Designing a helical minibinder against a staphylococcal SWIM-type protein

How can a small protein grip a surface that is both greasy and strongly charged? The site on this SWIM-type domain-containing protein from Staphylococcus was largely helical, with methionines and aromatic rings set among many acidic side chains. A binder had to cover the nonpolar patches without stranding the neighboring charges away from water. All structures and outcomes here came from a computational model and remain unverified by experiment.

Target sequence: MGLLDIASIRSIERGFNYYQSECVINLKSFSETQHEAEVKGSGNKVYRCYIDMEHPRKSICNCPHADGRRVICKHMIALLFTASPEAANKHIMMLNEVEEDYQLRRNMWIDSLKEMINDMSEEELRDAYLNMLIEHGEMAELFGLDEEEEMFEDEFY

Starting binder sequence: SLLNSRNMANYIRARFKQIKFPDKQIKQIKKIRKIKSSKKRKKAIKQLIRDIFKFMIFIYKILQ

Structure prediction before any mutation:
């Protein structure tokens, strides 16, 4: 059970972003599993971070979130990905596979929609377009996406 | 493993619903294209559209 098994999704996502932004500097490795580094934070802040990949809860960071606690922060995750190219590559491959599968399925869906639209009569197209406008208007009302709602009411006096 | 994190599992589940949604839509479209009655076809198309908007709302909330 490693750092990625304990950390929250929020910490993993933010840690990966920190890794990609090259926020980890002065990496020092004591073994294949024990590493320390400095991690750039917000503003001009720099945090000192140590991870133990075999005993993740022994990991330490002096950031406000992790200091004095036994939690896995985004800085520890950034250090993990910097110290372990294998872990970083595995994470990247997983993200890419999920995204590629989604895009493939989305393209197949769009093609299927095009085939259906090509089969539709003018009457069916007009009816479908009306239903789409109704659904969009109802969605906008529910989520407050229509910031001009009050202005429209005034205009129709 | 990456799939054992509760937070990671929620993210992957949202992605799996995205993947399954296209397949479900494609199957429904194939059925619609076989409907001979224009009235029944319009009703089925209306339901397809409603399902698209429901899915879009679901994904929007997850990816915020």
């Amino acid at each position: 059970m490693g750092l990625l098994d304990i950390a929250s999704i929020r910490s993993i996502e933010r840690g990966f972003n920190y890794y990609q932004s090259e926020c980890v500097i002065n990496l020092k490795s004591f073994s294949e599993t024990q590493h320390e580094a400095e991690v750039k934070g917000s503003g001009n802040k720099v945090y000192r971070c140590y991870i133990d990949m075999e005993h993740p809860r022994k990991s330490i960071c002096n950031c406000p979130h992790a200091d004095g606690r036994r939690v896995i922060c985004k800085h520890m995750i950034a250090l993990l990905f910097t110290a372990s190219p294998e872990a970083a590559n595995k994470h990247i491959m997983m993200l890419n596979e999920v995204e590629e599968d989604y895009q493939l399925r989305r393209n197949m869906w769009i093609d299927s929609l095009k085939e259906m639209i090509n089969d539709m009569s003018e009457e069916e197209l007009r009816d479908a377009y009306l239903n789409m406008l109704i659904e969009h208007g109802e969605m906008a009302e529910l989520f407050g996406l229509d910031e001009e709602e009050e202005m429209f009411e005034d205009e129709f006096y | 493993s990456l799939l054992n994190s509760r937070n990671m599992a929620n993210y992957i589940r949202a992605r799996f619903k995205q993947i399954k949604f296209p397949d479900k839509q494609i199957k429904q479209i194939k059925k619609i294209r076989k409907i001979k009655s224009s009235k029944k076809r319009k009703k089925a198309i209306k339901q397809l559209i409603r399902d698209i908007f429901k899915f879009m709302i679901f994904i929007y909330k997850i990816l915020q």

The 64-residue binder met the target with two helices. Each mutant was made from the best design so far and compared with it. Substitutions always refer to the binder, and residues numbered above 64 always belong to the target.

1. The first mutant carried p.Pro22Phe in helix 1, where the proline had rested against Arg105. With this substitution in place, predicted binding rose, and the mutant became the best design so far. Phe22 lay against Tyr102, Arg105, Arg106 and Trp109. The binder shifted, bringing its Ile12 onto the target's Glu13 and its Ile19 onto Asp101 and Tyr102, while its Phe21 left Trp109. The larger side chain probably filled a space lined by aromatic rings and arginine stems, although removing a proline may also have helped the helix.

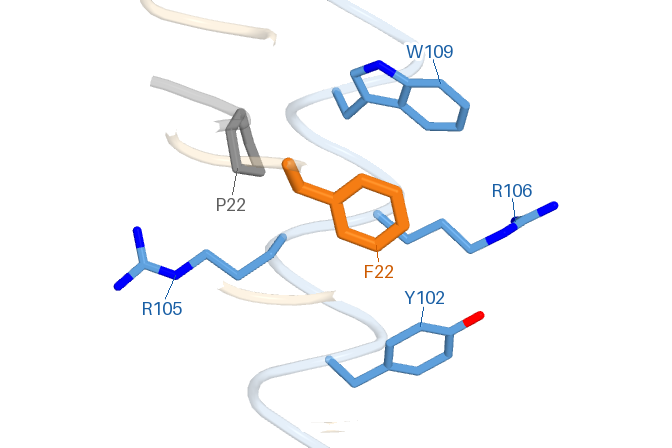
The p.Pro22Phe substitution, with the old side chain gray, the new one orange, and target Tyr102, Arg105, Arg106 and Trp109 blue. Only one of the repeated predictions is pictured each time, with dashes for its possible hydrogen bonds; the text follows the consensus of the predictions, so the two can differ.

2. In p.Ile26Leu/p.Ile45Leu/p.Leu48Glu, the original residues had touched Met108 and Trp109, Met120, and Met116, respectively. Modelled binding held, and the mutant was not kept. Leu26 retained only Met108, Leu45 reached both Met116 and Met120, and Glu48 merely grazed Leu113. Leu45 may have made up for the nonpolar contact lost at position 48.

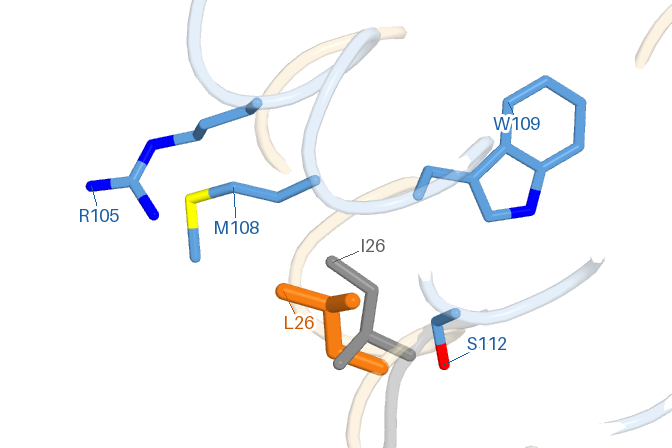
The p.Ile26Leu substitution beside target Arg105, Met108, Trp109 and Ser112.

3. Next came p.Arg15Lys/p.Lys17Arg/p.Lys54Gln. Arg15 had lain against Val98 and Tyr102 and formed a salt bridge with Glu99, while neither lysine had a lasting partner. The mutant was predicted to be on par with the best design so far and was set aside. Lys15 kept the salt bridge and Tyr102, and positions 17 and 54 stayed free. The binder's Tyr11 lost its hydrogen bond to Glu99, suggesting that this bond was dispensable.

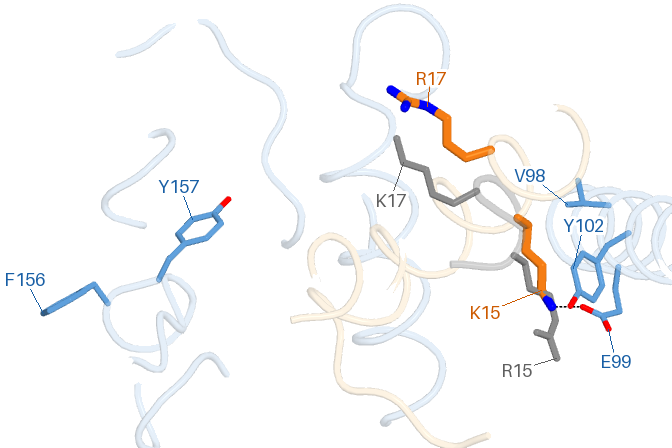
The p.Arg15Lys/p.Lys17Arg substitutions with target Val98, Glu99, Tyr102, Phe156 and Tyr157.

4. The single substitution p.Lys54Ile replaced a helix 2 lysine that had no persistent contact with the target. It kept computed affinity at baseline and was dropped. Ile54 only brushed Met139, probably burying too little surface to matter.

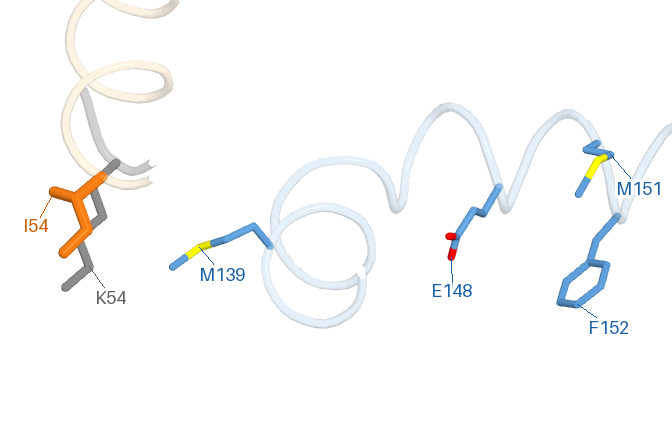
The p.Lys54Ile substitution with target Met139, Glu148, Met151 and Phe152.

5. Here p.Ile26Leu was tested alone, at the helix 1 position that covered Met108 and Trp109. With leucine in place, predicted binding stayed level, so isoleucine remained. Leu26 touched both of the same residues, suggesting that this patch accepted either branching pattern in a side chain of this size.

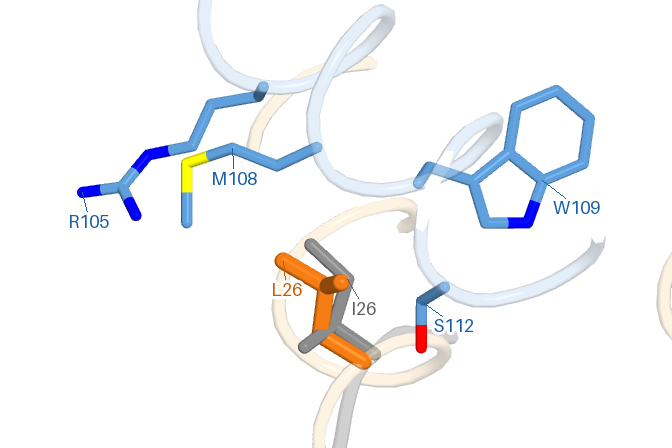
The p.Ile26Leu substitution near target Arg105, Met108, Trp109 and Ser112.

6. In p.Tyr11Ala/p.Arg13Lys/p.Lys54Arg, only the tyrosine had had a regular partner, through its hydrogen bond to Glu99. Modelled binding improved, and all three substitutions were carried forward. None of the new residues made a lasting contact, but at the binder's N-terminus Leu2 settled on Leu95 and Val98, and Leu3 on Ile92. This added nonpolar packing may explain the gain. Its link to the substitutions was unclear, and no single one could be credited.

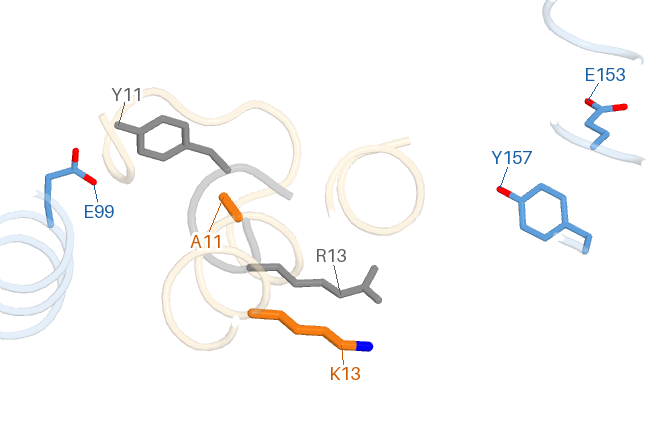
The p.Tyr11Ala/p.Arg13Lys substitutions with target Glu99, Glu153 and Tyr157.

7. The p.Lys42Arg mutant changed a helix 2 residue that lay against Glu123, Glu124 and Asp127 and paired its charge with Glu123. It was predicted to bind about as tightly as the best design so far and was not adopted. Arg42 reproduced those contacts, although the binder's Ser38 lost its hydrogen bond to Glu124. Either long, positive side chain appeared to suit this acidic cluster.

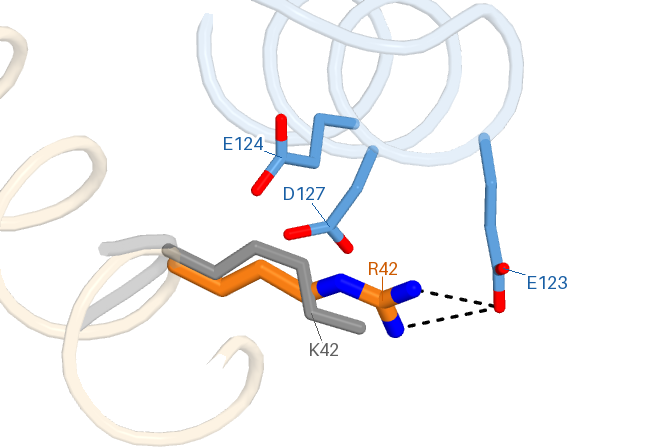
The p.Lys42Arg substitution facing target Glu123, Glu124 and Asp127.

8. Near the start of helix 1, p.Ala9Val enlarged a residue that touched the target's Ile9 and Glu13. Computed affinity remained at baseline, and alanine was retained. Val9 touched the target's Arg10 and Glu13, apparently trading one neighbor for another without net benefit.

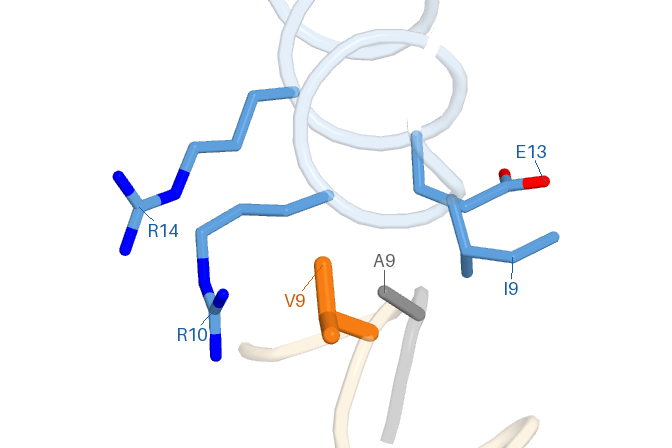
The p.Ala9Val substitution with target Ile9, Arg10, Glu13 and Arg14.

9. The p.Phe16Lys substitution put a charge in place of a helix 1 ring that leaned on Val98. With lysine there, predicted binding stayed level, and the mutant was not kept. Lys16 found no stable partner, so the ring's contact had probably contributed little.

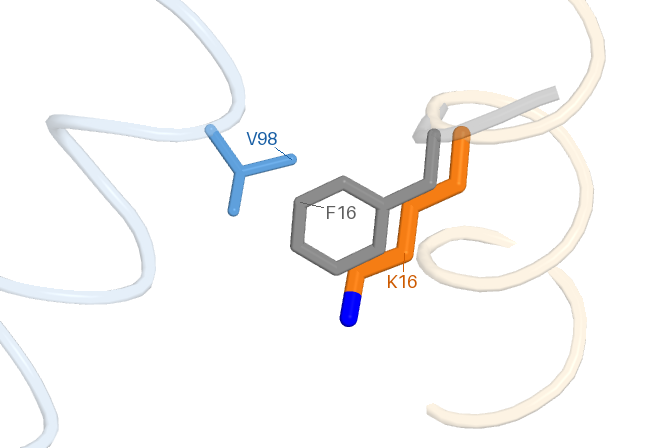
The p.Phe16Lys substitution beside target Val98.

10. The p.Leu3Arg/p.Arg15Phe/p.Phe22Leu mutant altered three interface residues. Leu3 had touched the target's Phe16 and Ile92; Arg15 had engaged Val98, Glu99 and Tyr102; and Phe22 had sat among Tyr102, Arg105, Arg106 and Trp109. Modelled binding worsened, and the mutant was discarded. Arg3 lost hold of the target and Phe15 kept only Tyr102, whereas Leu22 kept the ring's neighbors. A new hydrogen bond from the binder's Gln18 to Tyr102 did not compensate. The lost N-terminal packing and Glu99 salt bridge were plausible causes, but neither was isolated.

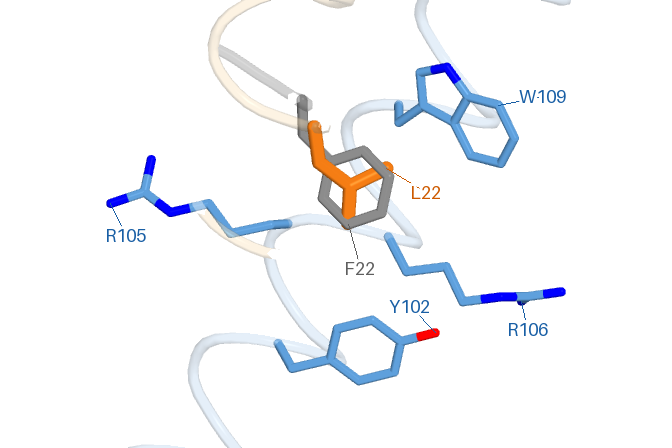
The p.Phe22Leu substitution among target Tyr102, Arg105, Arg106 and Trp109.

11. In p.Phe22Leu/p.Lys46Met/p.Ile57Met, the same change at position 22 joined two in helix 2, where Lys46 had touched Asn131 and Ile57 had touched Met139. The prediction put this mutant on par with the best design so far, which stayed unchanged. Leu22 and Met46 preserved the old contacts, Met57 moved to Phe143, and the binder's Lys42 gained a salt bridge with Asp127. Leucine thus seemed tolerable at position 22, pointing to the other substitutions as the likelier trouble in mutant 10.

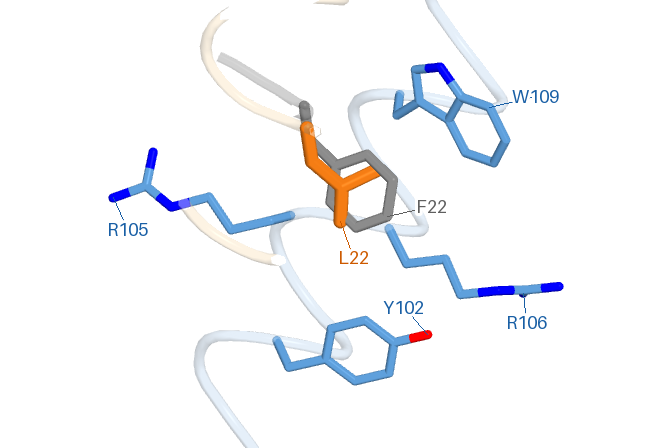
The p.Phe22Leu substitution against target Tyr102, Arg105, Arg106 and Trp109.

12. The p.Ile49Val substitution shortened a helix 2 side chain that covered Ala128 and Met132. It left computed affinity at baseline and was not carried forward. Val49 reached only Met132, which the binder's Phe53 now also touched, perhaps offsetting the smaller side chain.

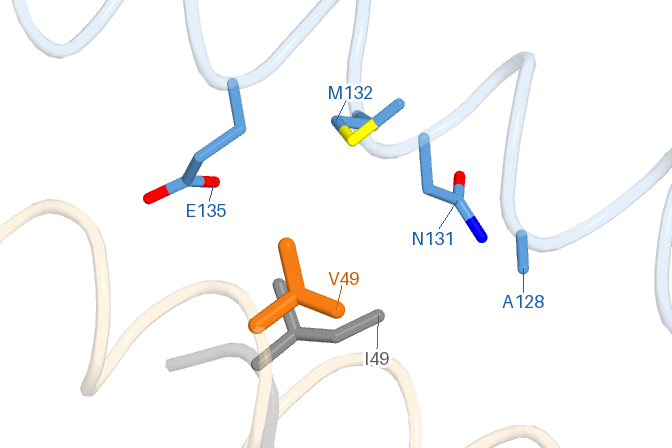
The p.Ile49Val substitution with target Ala128, Asn131, Met132 and Glu135.

13. All of p.Ala9Ser/p.Ile19Ala/p.Phe22Leu lay in helix 1. Ala9 had touched the target's Ile9 and Glu13, Ile19 had covered Asp101, Tyr102 and Arg105, and Phe22 had occupied its site beside Trp109. With these substitutions in place, predicted binding fell, and the mutant was dropped. Leu22 again kept its neighbors, but Ser9 retained only the target's Glu13, and Ala19 hardly reached Asp101 and Arg105. The binder shifted, pulling its Leu2 off Leu95 and its Leu3 off Ile92. Removing the bulk of Ile19 may have unseated the helix, although the other changes could have contributed.

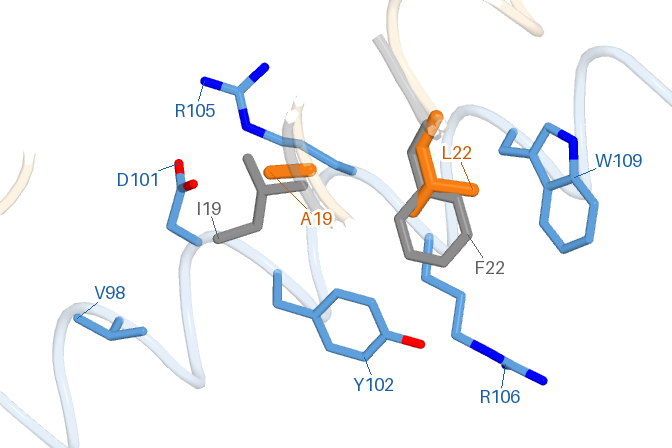
The p.Ile19Ala/p.Phe22Leu substitutions with target Val98, Asp101, Tyr102, Arg105, Arg106 and Trp109.

14. The p.Asp23Pro substitution replaced the helix 1 aspartate that formed a salt bridge with Arg105. Modelled binding held, and aspartate was retained. Pro23 rested against Arg105 without a charge pair, and the binder's Leu3 left Ile92. Neither lost interaction appeared essential, even with a proline introduced into the helix.

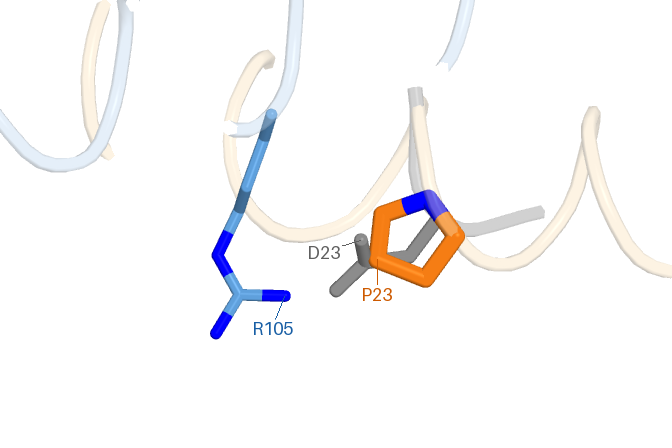
The p.Asp23Pro substitution beside target Arg105.

15. In helix 2, p.Arg41Met removed the charge that had paired with Glu124. The mutant was predicted to match the best design so far and was set aside. Met41 scarcely met Glu124, while the binder's Ile49 gained Glu135 and its Phe53 gained Met132. Either this packing compensated, or the salt bridge had been worth little, as is common for charge pairs exposed to water.

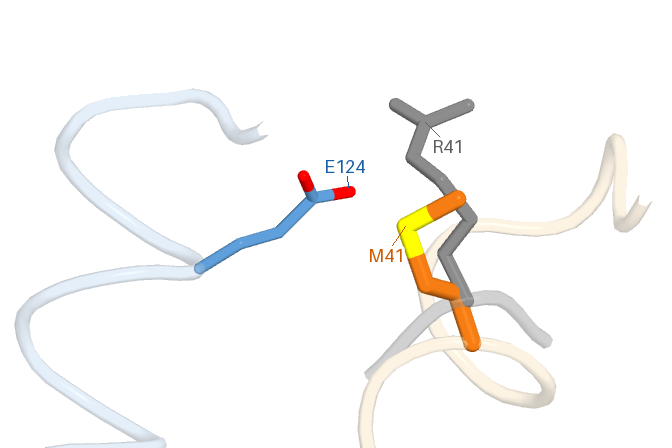
The p.Arg41Met substitution beside target Glu124.

16. At the binder's C-terminus, p.Gln64Ile replaced a residue with no regular partner. Computed affinity stayed at baseline, and the substitution was not adopted. Ile64 was equally unattached. Elsewhere, the binder's Lys20, Lys24 and Arg54 met Phe156, Glu155 and Glu148, respectively, but these contacts with the target's acidic tail brought no evident benefit.

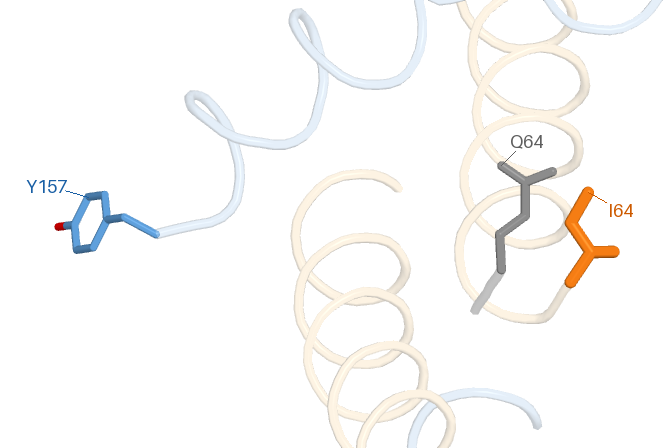
The p.Gln64Ile substitution with target Tyr157.

17. In p.Arg33Phe/p.Phe53Ala/p.Ile57Ala, Arg33 had lain on Met116 and formed salt bridges with Glu115 and Asp119. Phe53 had covered Glu135, His136 and Met139, and Ile57 had touched Met139. With these substitutions in place, predicted binding stayed level, and the mutant was not kept. Phe33 lay against the arginine's former partners, Ala53 retained only Glu135, and Ala57 barely reached the target. The binder's Arg41 took over the salt bridge with Asp119 and bonded to its backbone. That may have compensated, but the contacts did not fully explain why so much lost packing cost so little.

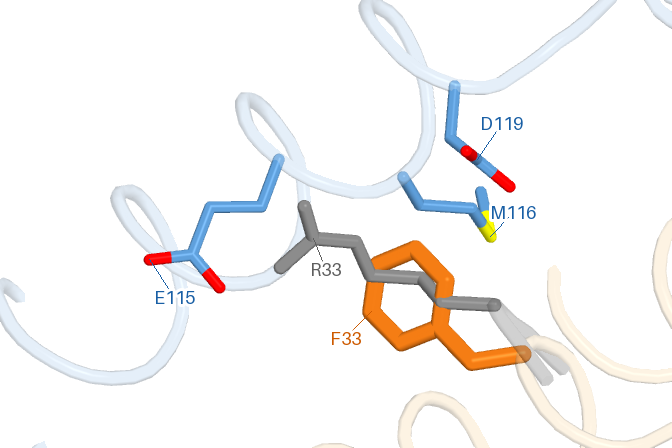
The p.Arg33Phe substitution with target Glu115, Met116 and Asp119.

The best design overall was mutant 6, which carried p.Tyr11Ala/p.Arg13Lys/p.Pro22Phe/p.Lys54Arg relative to the start. It was predicted to bind better than the starting design, with a confidently modelled interface.

Final binder sequence: SLLNSRNMANAIKARFKQIKFFDKQIKQIKKIRKIKSSKKRKKAIKQLIRDIFRFMIFIYKILQ

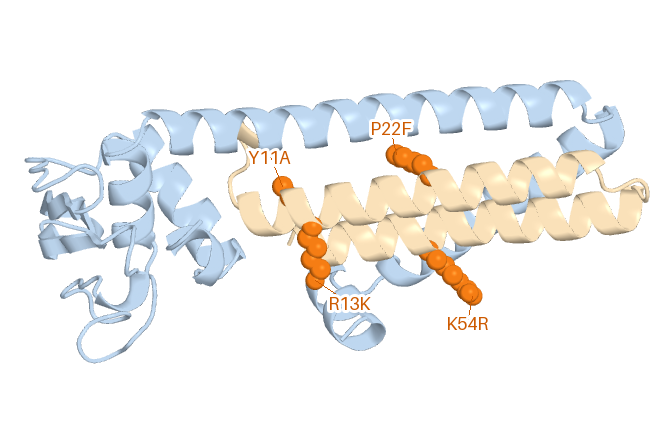
The final complex, with the target pale blue, the binder pale orange, and side chains that differ from the start as orange spheres.

For this target, the predictions favored nonpolar packing along helix 1 and the N-terminus. The clearest preference was for a large hydrophobic residue at binder position 22, among Tyr102, Arg105, Arg106 and Trp109. Phenylalanine outperformed proline, and leucine appeared acceptable. Evidence from combined substitutions also favored a bulky aliphatic residue at position 19, leucines at positions 2 and 3 against the patch around Ile92 and Leu95, and a positive charge at position 15 facing Glu99.

The binder's Ile26, Ile29, Ile45, Ile49 and Ile52 covered the nonpolar stretch from Met108 to Met132, and similar aliphatic residues were tolerated where tried. Arginine or lysine suited position 42 at the acidic cluster, whereas the salt bridges from positions 23, 33 and 41 seemed replaceable. Adding hydrophobic residues at positions 54 and 64 offered no predicted gain. What the predictions argued against was stripping several helix 1 and N-terminal contacts at once, as when position 3 became charged while position 15 lost its charge, or when position 19 shrank alongside changes at 9 and 22.